Nanobody designs against an FMN-binding protein

The target is a pyridoxamine 5'-phosphate oxidase-related FMN-binding protein from Actinomycetota.

Target sequence: MRDEVRAVLEEPLAQELMAAAIPARLAYTALDGTPRVVPMGYAWTGSALVMATVAKAPKVRALRANPTVALTVDTNEQPPHMLLVRGTTEIEIVDGVPEVFLDGARKLVRPEAWDGFEEGVRALYDRMAVLTVTPTWARLYDFTSRVPDVIAKQAAARGL

Starting nanobody sequence: EVQLVESGGGLVKPGGSLRLSCAASGFFISAVVLAWFRQAPGKEREFVSAINVNDLTKYADSVKGRFTISRDNAKNSLYLQMNSLRAEDTAVYYCAASDDFLFPGEEEEDYYYWGQGTLVTVSS

Structure prediction before any mutation:
């Protein structure tokens, strides 16, 4: 990962967005050459965004054919915070339910639903595909904390 | 062995109500998105409703306000309450489960497990 991309992803707001209960909106190219966008749970490892899905999911075949992806993590409120990432995907098929899947899902599944969810996924999936997205481009947009109160106070008071 | 078995279909008059059930076995419905689809004679199978692991629901425009999807994790069962039934609701109704836990997809390809269907007939 390039230093400039790492610097964006290591910013406190980017880390806060990736820790929040917000799925990644993953964009990829389907086998027919048309775009797809799907919400995905994920975990940030310090160097990659890691996702997991069932081994037979259609997106697994599509990502093998074209590993190039884009994704967003953004707030649905005003003013918005937005993290935009582009990258490439590596795929590994693993036995059972990888911890990275549960780490990503834990951010998105209600606490009261968690025990039933974890039991269910461990019983359901005997293999999963781990999708490792290495960022090659990133941008962070912060629209909330950019007006220091000193500016708001006196710049506005010159409504003089 | 993963199975989904629909029940509760039948003949009902226009304006009537019917409740469909889908019993799951071989897996826990708490881990997946569940959906109802339907297929009228001579038509393609179409999305009706879905529910995710957080109980977030989605409905086709044609059934909004008339149909209610729900589930009972303790009974491992999915339900569809159908009110104000119309002739165009006549179809075979299918229960389906996704390979996702959040995204309530509307396409057949979004769903991995399927039941055999239960017939609903709305007629005078």
């Amino acid at each position: 990962m390039r230093d400039e991309v790492r610097a964006v992803l290591e910013e406190p707001l980017a880390q806060e967005l990736m820790a929040a209960a917000i799925p990644a909106r993953l964009a990829y190219t389907a086998l027919d050459g048309t775009p797809r966008v799907v919400p995905m749970g994920y975990a940030w490892t310090g160097s990659a965004l890691v996702m997991a899905t069932v081994a037979k999911a259609p997106k697994v075949r599509a990502l093998r054919a074209n590993p190039t992806v884009a994704l967003t993590v953004d707030t649905n409120e005003q003013p918005p915070h937005m993290l935009l990432v582009r990258g490439t995907t590596e795929i590994e098929i693993v036995d059972g339910v990888p911890e990275v899947f549960l780490d990503g899902a834990r951010k998105l599944v209600r606490p009261e639903a968690w025990d039933g969810f974890e039991e269910g996924v461990r019983a359901l999936y005997d293999r999963m595909a781990v999708l490792t997205v290495t960022p090659t481009w990133a941008r962070l947009y912060d629209f909330t904390s950019r007006v220091p109160d000193v500016i708001a106070k006196q710049a506005a008071a010159r409504g003089l | 062995e993963v199975q989904l078995v629909e029940s509760g279909g039948g003949l009902v008059k226009p304006g009537g109500s019917l409740r469909l059930s889908c019993a799951a076995s071989g897996f826990f419905i708490s881990a997946v998105v569940l959906a109802w689809f339907r297929q009228a004679p001579g038509k393609e199978r179409e999305f009706v409703s879905a529910i995710n692991v957080n109980d977030l629901t989605k409905y086709a425009d044609s059934v909004k306000g008339r149909f209610t999807i729900s589930r009972d994790n303790a009974k491992n069962s999915l339900y569809l309450q159908m009110n104000s039934l119309r002739a165009e609701d006549t179809a075979v109704y299918y229960c389906a489960a996704s390979d996702d836990f959040l995204f309530p997809g509307e396409e057949e390809e979004d769903y991995y497990y399927w039941g055999q269907g239960t017939l609903v007939t709305v007629s005078s």

All structures and changes in binding described here come from computation, not from measurement.

1. How does Phe28→Leu in the binder's CDR1 compare with the reference, meaning the best design so far, here the starting one? It is predicted to bind about as well. Phe28 lies against Glu119, Gly120 and Ala123 on a target helix, and the smaller leucine gives up only Ala123. An aromatic ring seems unnecessary for covering this patch, but the edit brings no gain and Phe28 stays.

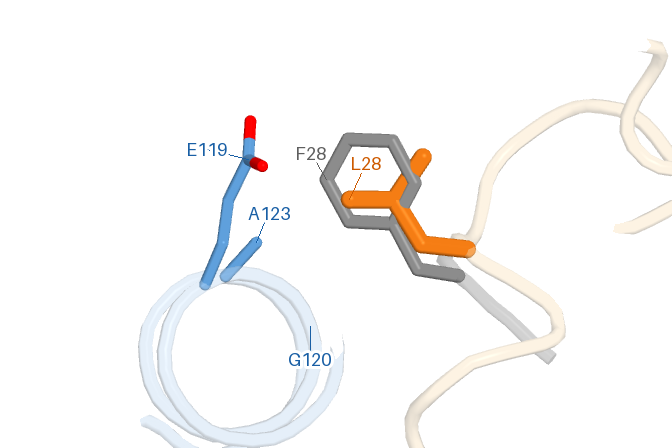
Phe28→Leu, with the old side chain in gray, the new one in orange and target residues Glu119, Gly120 and Ala123 in blue. Only one of the repeated predictions is pictured each time, with dashes for its possible hydrogen bonds; the text counts only contacts that most of the models share.

2. Is Ser30→Arg in CDR1 an edit I'd regret ordering? Probably; predicted binding gets worse. Serine rests against the target's Gly116 and hydrogen-bonds to its backbone. Arginine does the same and adds a salt bridge to the target's Glu119, so the contacts alone don't explain the decline. Restraining a long, flexible side chain may cost more than the charge pair returns. Ser30 stays.

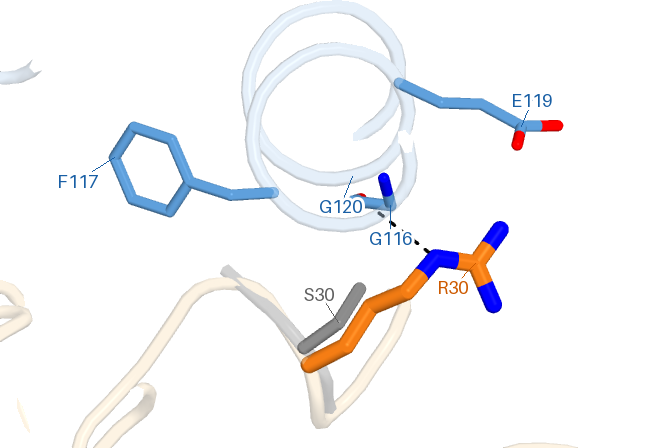
Ser30→Arg beside target residues Gly116, Phe117, Glu119 and Gly120.

3. Briefly, what does Ser30→Thr do to binding? It has no appreciable predicted effect. Threonine has a hydroxyl like serine's, and it preserves both the close fit against the target's Gly116 and the hydrogen bond to that backbone. Either small polar residue appears to suit this spot, where glycine leaves the helix easy to approach. The reference is unchanged.

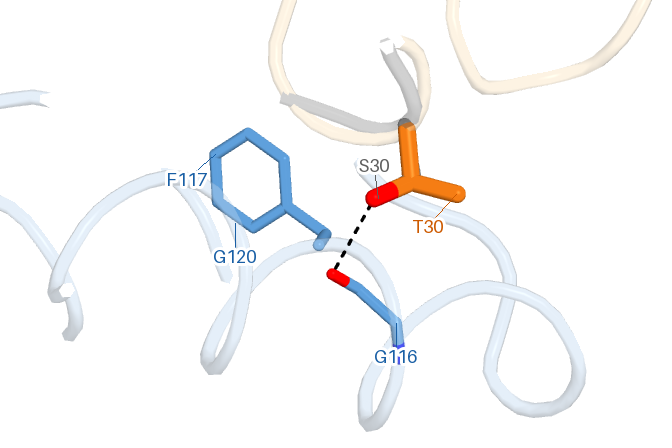
Ser30→Thr with the target's Gly116, Phe117 and Gly120.

4. How does a design with Glu107→Asp in CDR3 fare against the reference? It is expected to match it. The edit shortens the side chain and conserves its negative charge. Neither residue makes lasting contact with the target, which probably explains why the length matters so little. Glu107 is retained.

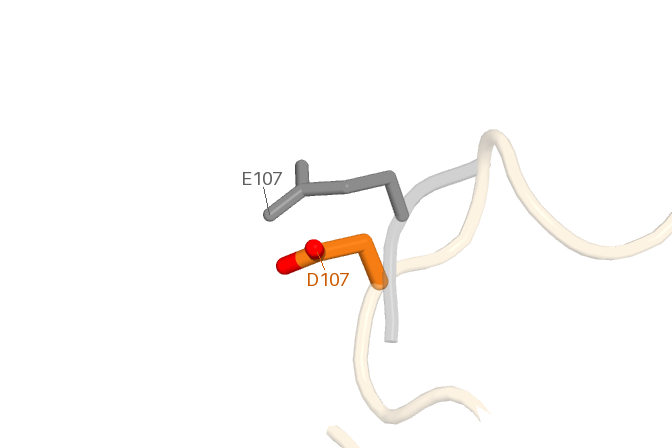
Glu107→Asp, with no target residue near enough to be drawn.

5. Would I regret ordering Phe101→His in CDR3? Not really; modelled binding is about the same. The binder's Phe101 nestles among the target's own Phe101, Ala105, Val109 and Phe117, a hydrophobic pocket built largely from helical residues. Histidine stays against the target's phenylalanines and trades Ala105 and Val109 for Tyr125. A flat aromatic ring seems to serve here even when it is smaller and more polar. The edit is not carried forward.

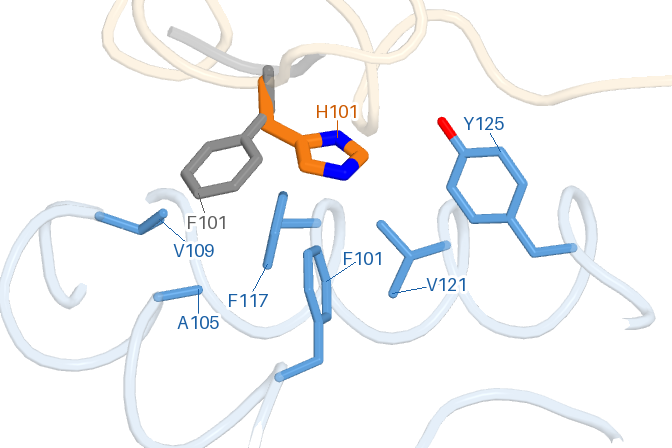
The binder's Phe101→His among target residues Phe101, Ala105, Val109, Phe117 and Tyr125.

6. In short, what does Phe101→Arg mean for binding? It is predicted to impair it severely. Phenylalanine fills the pocket lined by the target's Phe101, Ala105, Val109 and Phe117, whereas the arginine design cannot be placed reliably on the target. With no trustworthy new contacts to inspect, a likely explanation is the cost of putting a charge among nonpolar side chains. The reference keeps phenylalanine.

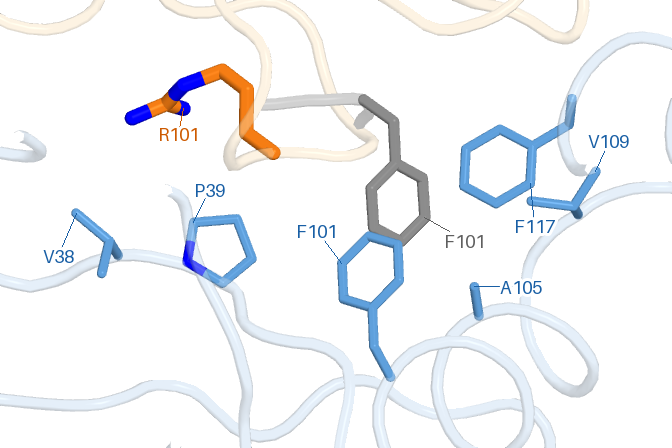
The binder's Phe101→Arg with target residues Pro39, Phe101, Ala105, Val109 and Phe117.

7. How does Asp55→Tyr in CDR2 affect the binder relative to the reference? The two come out about level in the prediction. Aspartate forms a salt bridge with the target's Arg110, while tyrosine only grazes that residue. Losing the charge pair has little apparent cost, perhaps because water competes well for both partners. Asp55 remains.

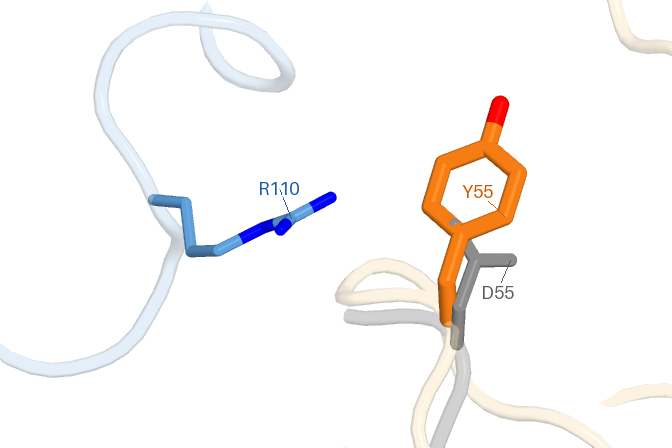
Asp55→Tyr next to the target's Arg110.

8. Is Phe101→Tyr something I'd regret ordering, binding-wise? No, it improves predicted binding. Tyrosine touches the same target residues as phenylalanine: Phe101, Ala105, Val109 and Phe117. The contacts therefore don't account for the gain. The ring still suits the hydrophobic pocket, and the added hydroxyl may refine its fit, although no new hydrogen bond is seen. This design becomes the reference.

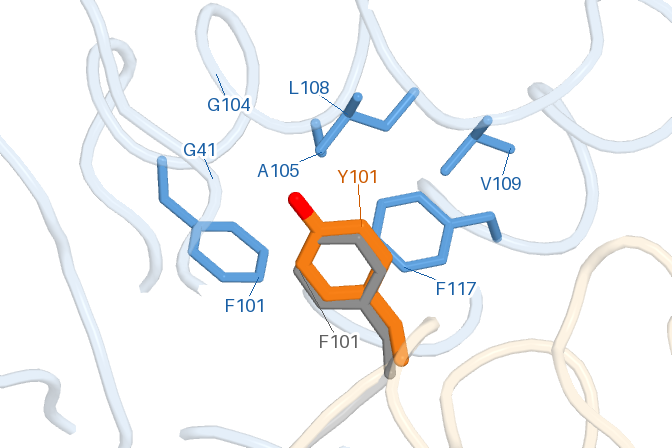
The binder's Phe101→Tyr amid target residues Phe101, Ala105, Leu108, Val109 and Phe117.

9. Briefly, how does Leu56→Asp in CDR2 bear on binding? It is predicted to strengthen it. Leucine has no stable partner on the target, but aspartate makes a salt bridge with Arg110 in a target loop. Elsewhere, the binder's Asp99 comes to rest against the target's Tyr125. Putting a negative charge near the arginine plausibly helps, though the shift in CDR3 may contribute too. Asp56 joins Tyr101 in the reference.

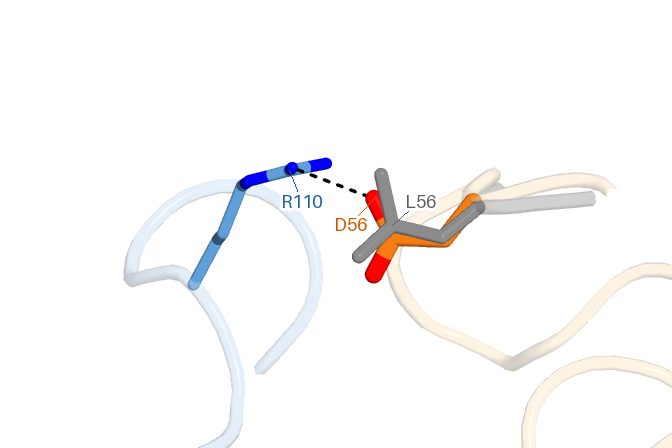
Leu56→Asp alongside the target's Arg110.

10. How does a design with Tyr101→Leu measure up to the reference? It is predicted to fall far short. Leucine still meets the target's Ala105 and Phe117 but no longer reaches its Phe101 or Val109. The binder's Asn54 also parts from target Val109, and its Asp99 loses a backbone hydrogen bond with target Tyr125. New contacts fail to compensate: binder Phe27 meets target Leu124, binder Phe28 meets target Glu119, and binder Asp100 forms a salt bridge with target Lys59. The pocket seems to need a ring's shape more than hydrophobicity alone. Tyr101 stays.

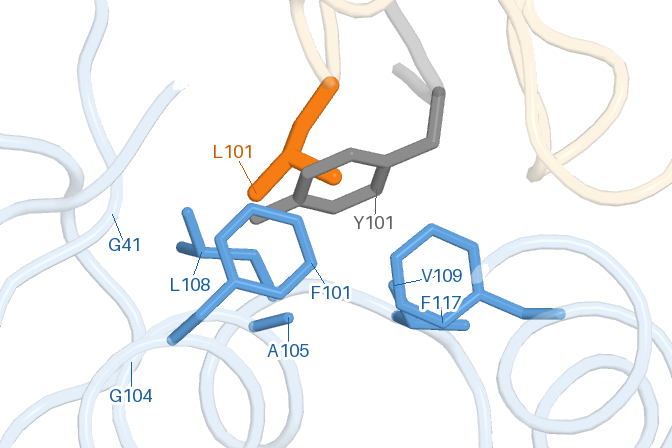
Tyr101→Leu with the target's Phe101, Ala105, Leu108, Val109 and Phe117.

11. Would I be sorry to have ordered Tyr112→Arg in CDR3? No, computed binding improves. Tyrosine only brushes the target's Pro58, and arginine holds no persistent contact with the target, so direct contacts don't explain the result. The binder's Asp99 does gain a hydrogen bond to the target's Tyr125, which suggests an indirect effect on how CDR3 sits. Arg112 is carried forward with Asp56 and Tyr101.

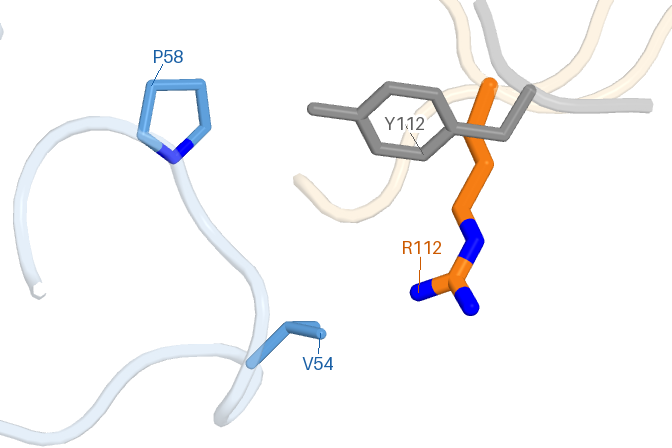
Tyr112→Arg near target residues Val54 and Pro58.

12. What does Asn54→Tyr in CDR2 do to binding? It weakens predicted binding sharply. Asparagine hydrogen-bonds to the target backbone at Leu108 and Arg110, lies against Val109 and Arg110, and bonds to Arg110 through its own backbone as well. With tyrosine, no dependable bound arrangement emerges. A bulky ring probably cannot reproduce the short amide's hydrogen bonds where the target helix gives way to a loop. Asn54 is kept.

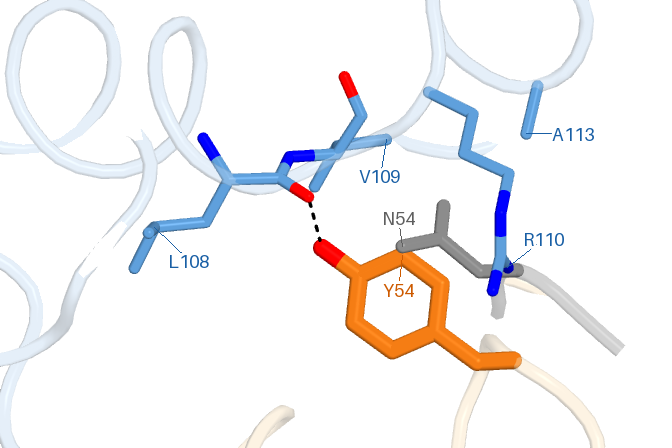
Asn54→Tyr beside the target's Leu108, Val109, Arg110 and Ala113.

13. Where does Ala31→Phe in CDR1 leave the binder compared with the reference? It is expected to underperform by a wide margin. Alanine fits against the target's Gly120 and Val121, and phenylalanine extends that reach to Phe117, Leu124 and Tyr125. The binder's Phe27 and Phe28 also pick up target Leu124 and Glu119, respectively. However, binder Val53 leaves target Phe117, and binder Asp99 loses its packing and backbone hydrogen bond with target Tyr125. The large ring may act as a wedge against the helix, adding contacts while disturbing more useful ones. Ala31 stays.

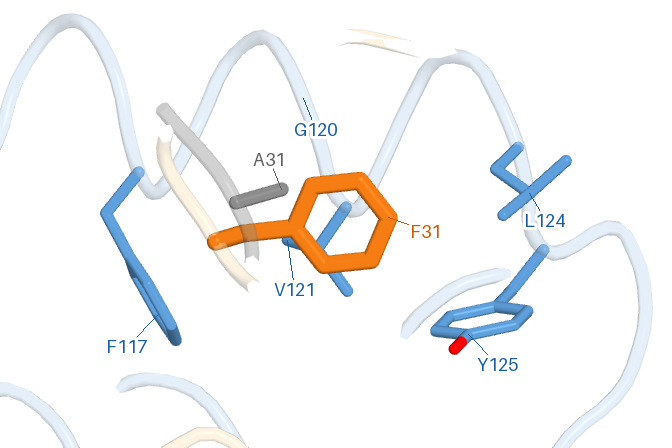
Ala31→Phe with target residues Phe117, Gly120, Val121, Leu124 and Tyr125.

14. Is Tyr101→Met an order I'd come to regret? Probably; modelled binding gets much worse. Methionine keeps the target's Phe101 and Phe117 but drops Ala105 and Val109, and the binder's Asp99 loses a hydrogen bond to target Tyr125. Histidine also lacks the Ala105 and Val109 contacts yet matches phenylalanine, so the likelier problem is that a flexible chain substitutes poorly for a rigid ring. The reference retains Tyr101.

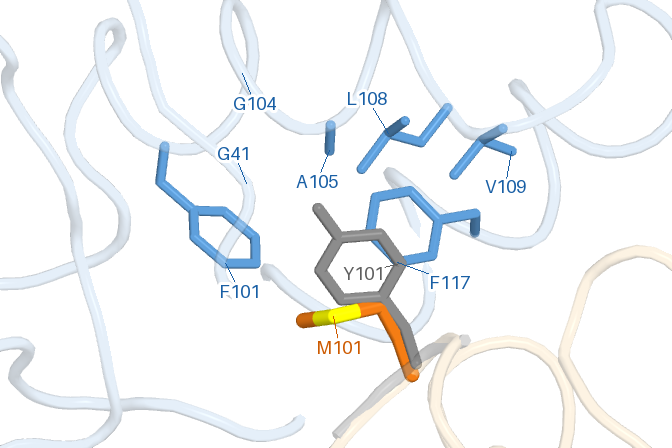
Tyr101→Met among the target's Phe101, Ala105, Leu108, Val109 and Phe117.

15. Briefly, what happens to binding with Phe103→Leu in CDR3? It is predicted to weaken. Phenylalanine spans the target's Pro23, Pro39 and Leu108, while leucine settles against none of them. Binder Asn54 also loses touch with target Val109, and binder Asp99 gives up a hydrogen bond to target Tyr125. Aromatic faces pack well on prolines, and leucine may be too short to bridge this patch. Phe103 remains.

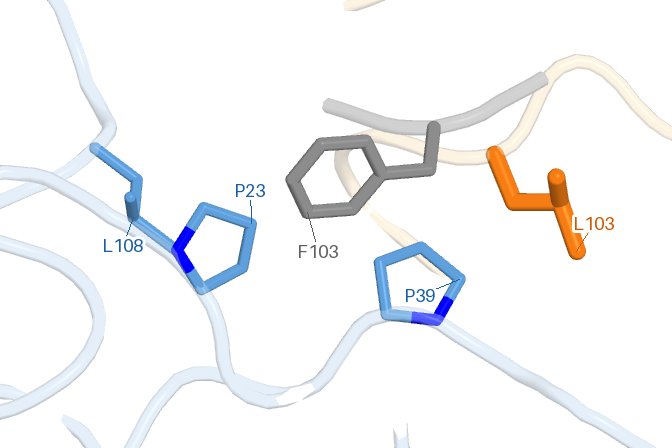
Phe103→Leu with target residues Pro23, Pro39 and Leu108.

16. How does a design with Asn54→Glu compare with the reference? Its predicted binding is far poorer. Asparagine's hydrogen bonds to the target backbone at Leu108 and Arg110 give way to a complex too uncertain to interpret. Glutamate might look like a partner for the target's Arg110, but it is longer and its charged side chain cannot donate hydrogen bonds. Taken with the tyrosine design, this suggests that the site depends on a compact donor. Asn54 stays.

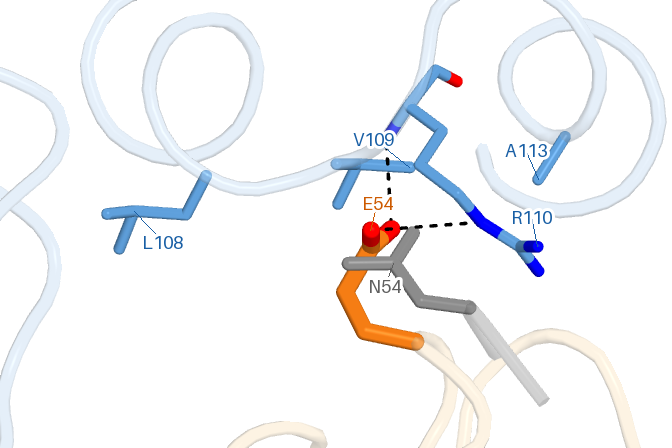
Asn54→Glu next to target residues Leu108, Val109, Arg110 and Ala113.

17. Would I regret ordering Asp100→Val in CDR3? Not really; predicted binding is essentially unchanged. Aspartate has no consistent target contact, and valine only skims the target's Tyr125. Nearby, binder Tyr101 gains target Leu108, and binder Leu102 gains target Pro39 and Met40. In exchange, binder Asp99 loses packing and a hydrogen bond with target Tyr125, and binder Phe103 loses target Pro23. These shifts may roughly cancel, and the reference keeps Asp100.

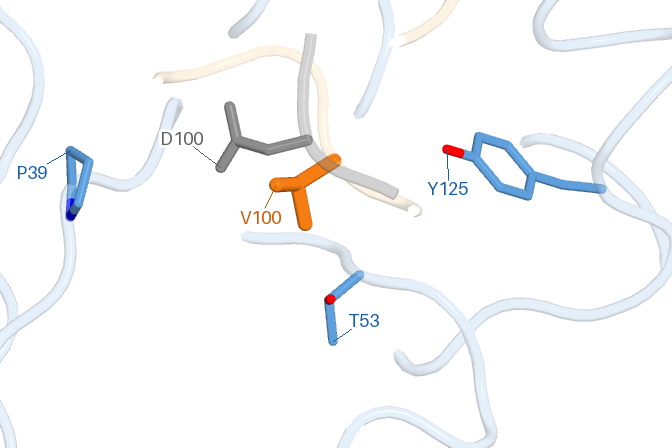
Asp100→Val with the target's Pro39, Thr53 and Tyr125.

18. In short, how does Tyr101→Arg affect binding? It is computed to impair it greatly. Tyrosine sits among the target's Phe101, Ala105, Val109 and Phe117, whereas arginine finds no lasting hold. Binder Leu102 now meets target Phe117 and binder Asp100 hydrogen-bonds to target Thr53, but binder Asp99 loses a hydrogen bond to target Tyr125. As with Phe101→Arg, the hydrophobic pocket appears to reject a charged side chain. Tyr101 is retained.

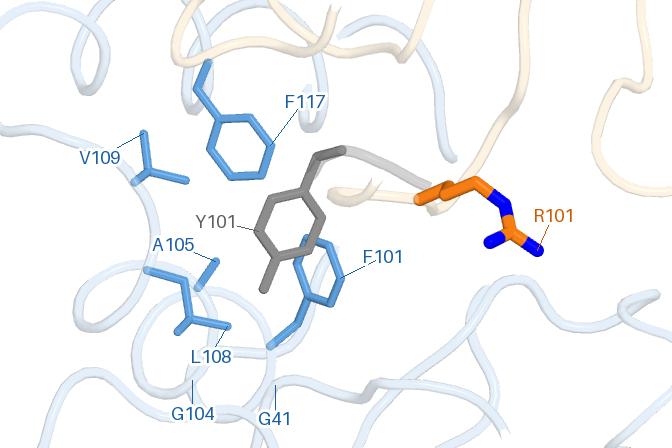
Tyr101→Arg with target residues Phe101, Ala105, Leu108, Val109 and Phe117.

The best design in the series combines Leu56→Asp, Phe101→Tyr and Tyr112→Arg. It is predicted to bind far better than the starting nanobody, and its interface is modelled with confidence.

Final sequence: EVQLVESGGGLVKPGGSLRLSCAASGFFISAVVLAWFRQAPGKEREFVSAINVNDDTKYADSVKGRFTISRDNAKNSLYLQMNSLRAEDTAVYYCAASDDYLFPGEEEEDYRYWGQGTLVTVSS

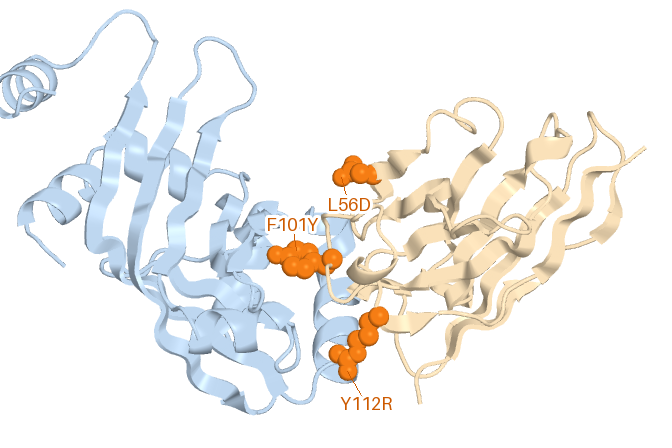
The whole final complex, with the target in pale blue, the binder in pale orange and the side chains that differ from the start as orange spheres.

What does this target want from a binder? The predictions favor an aromatic ring at binder position 101, in the pocket formed by the target's Phe101, Ala105, Val109 and Phe117. Tyrosine does best, with phenylalanine and histidine behind it. They also favor asparagine at binder position 54 for bonding to the target backbone, phenylalanine at 103 for the proline patch, and small residues against the target helix: serine or threonine at 30 and alanine at 31. The binder's Phe28, Val53, Asp99 and Leu102 complete the interface, though of these only Phe28 is varied, and leucine serves as well there.

Around that core, the predictions prefer Asp56 and Arg112 in the binder. Neither is a steady contact in the final model, despite Asp56's salt bridge when first introduced. Both edits coincide with added contact between binder Asp99 and target Tyr125, so their benefit may be partly indirect.

The predictions argue against leucine, methionine or arginine at binder position 101, tyrosine or glutamate at 54, and phenylalanine at 31, and less strongly against arginine at 30 and leucine at 103. An extra contact or salt bridge is not enough in itself: the favored designs keep the ring in its pocket, the backbone hydrogen bonds intact and the fit against the helix close.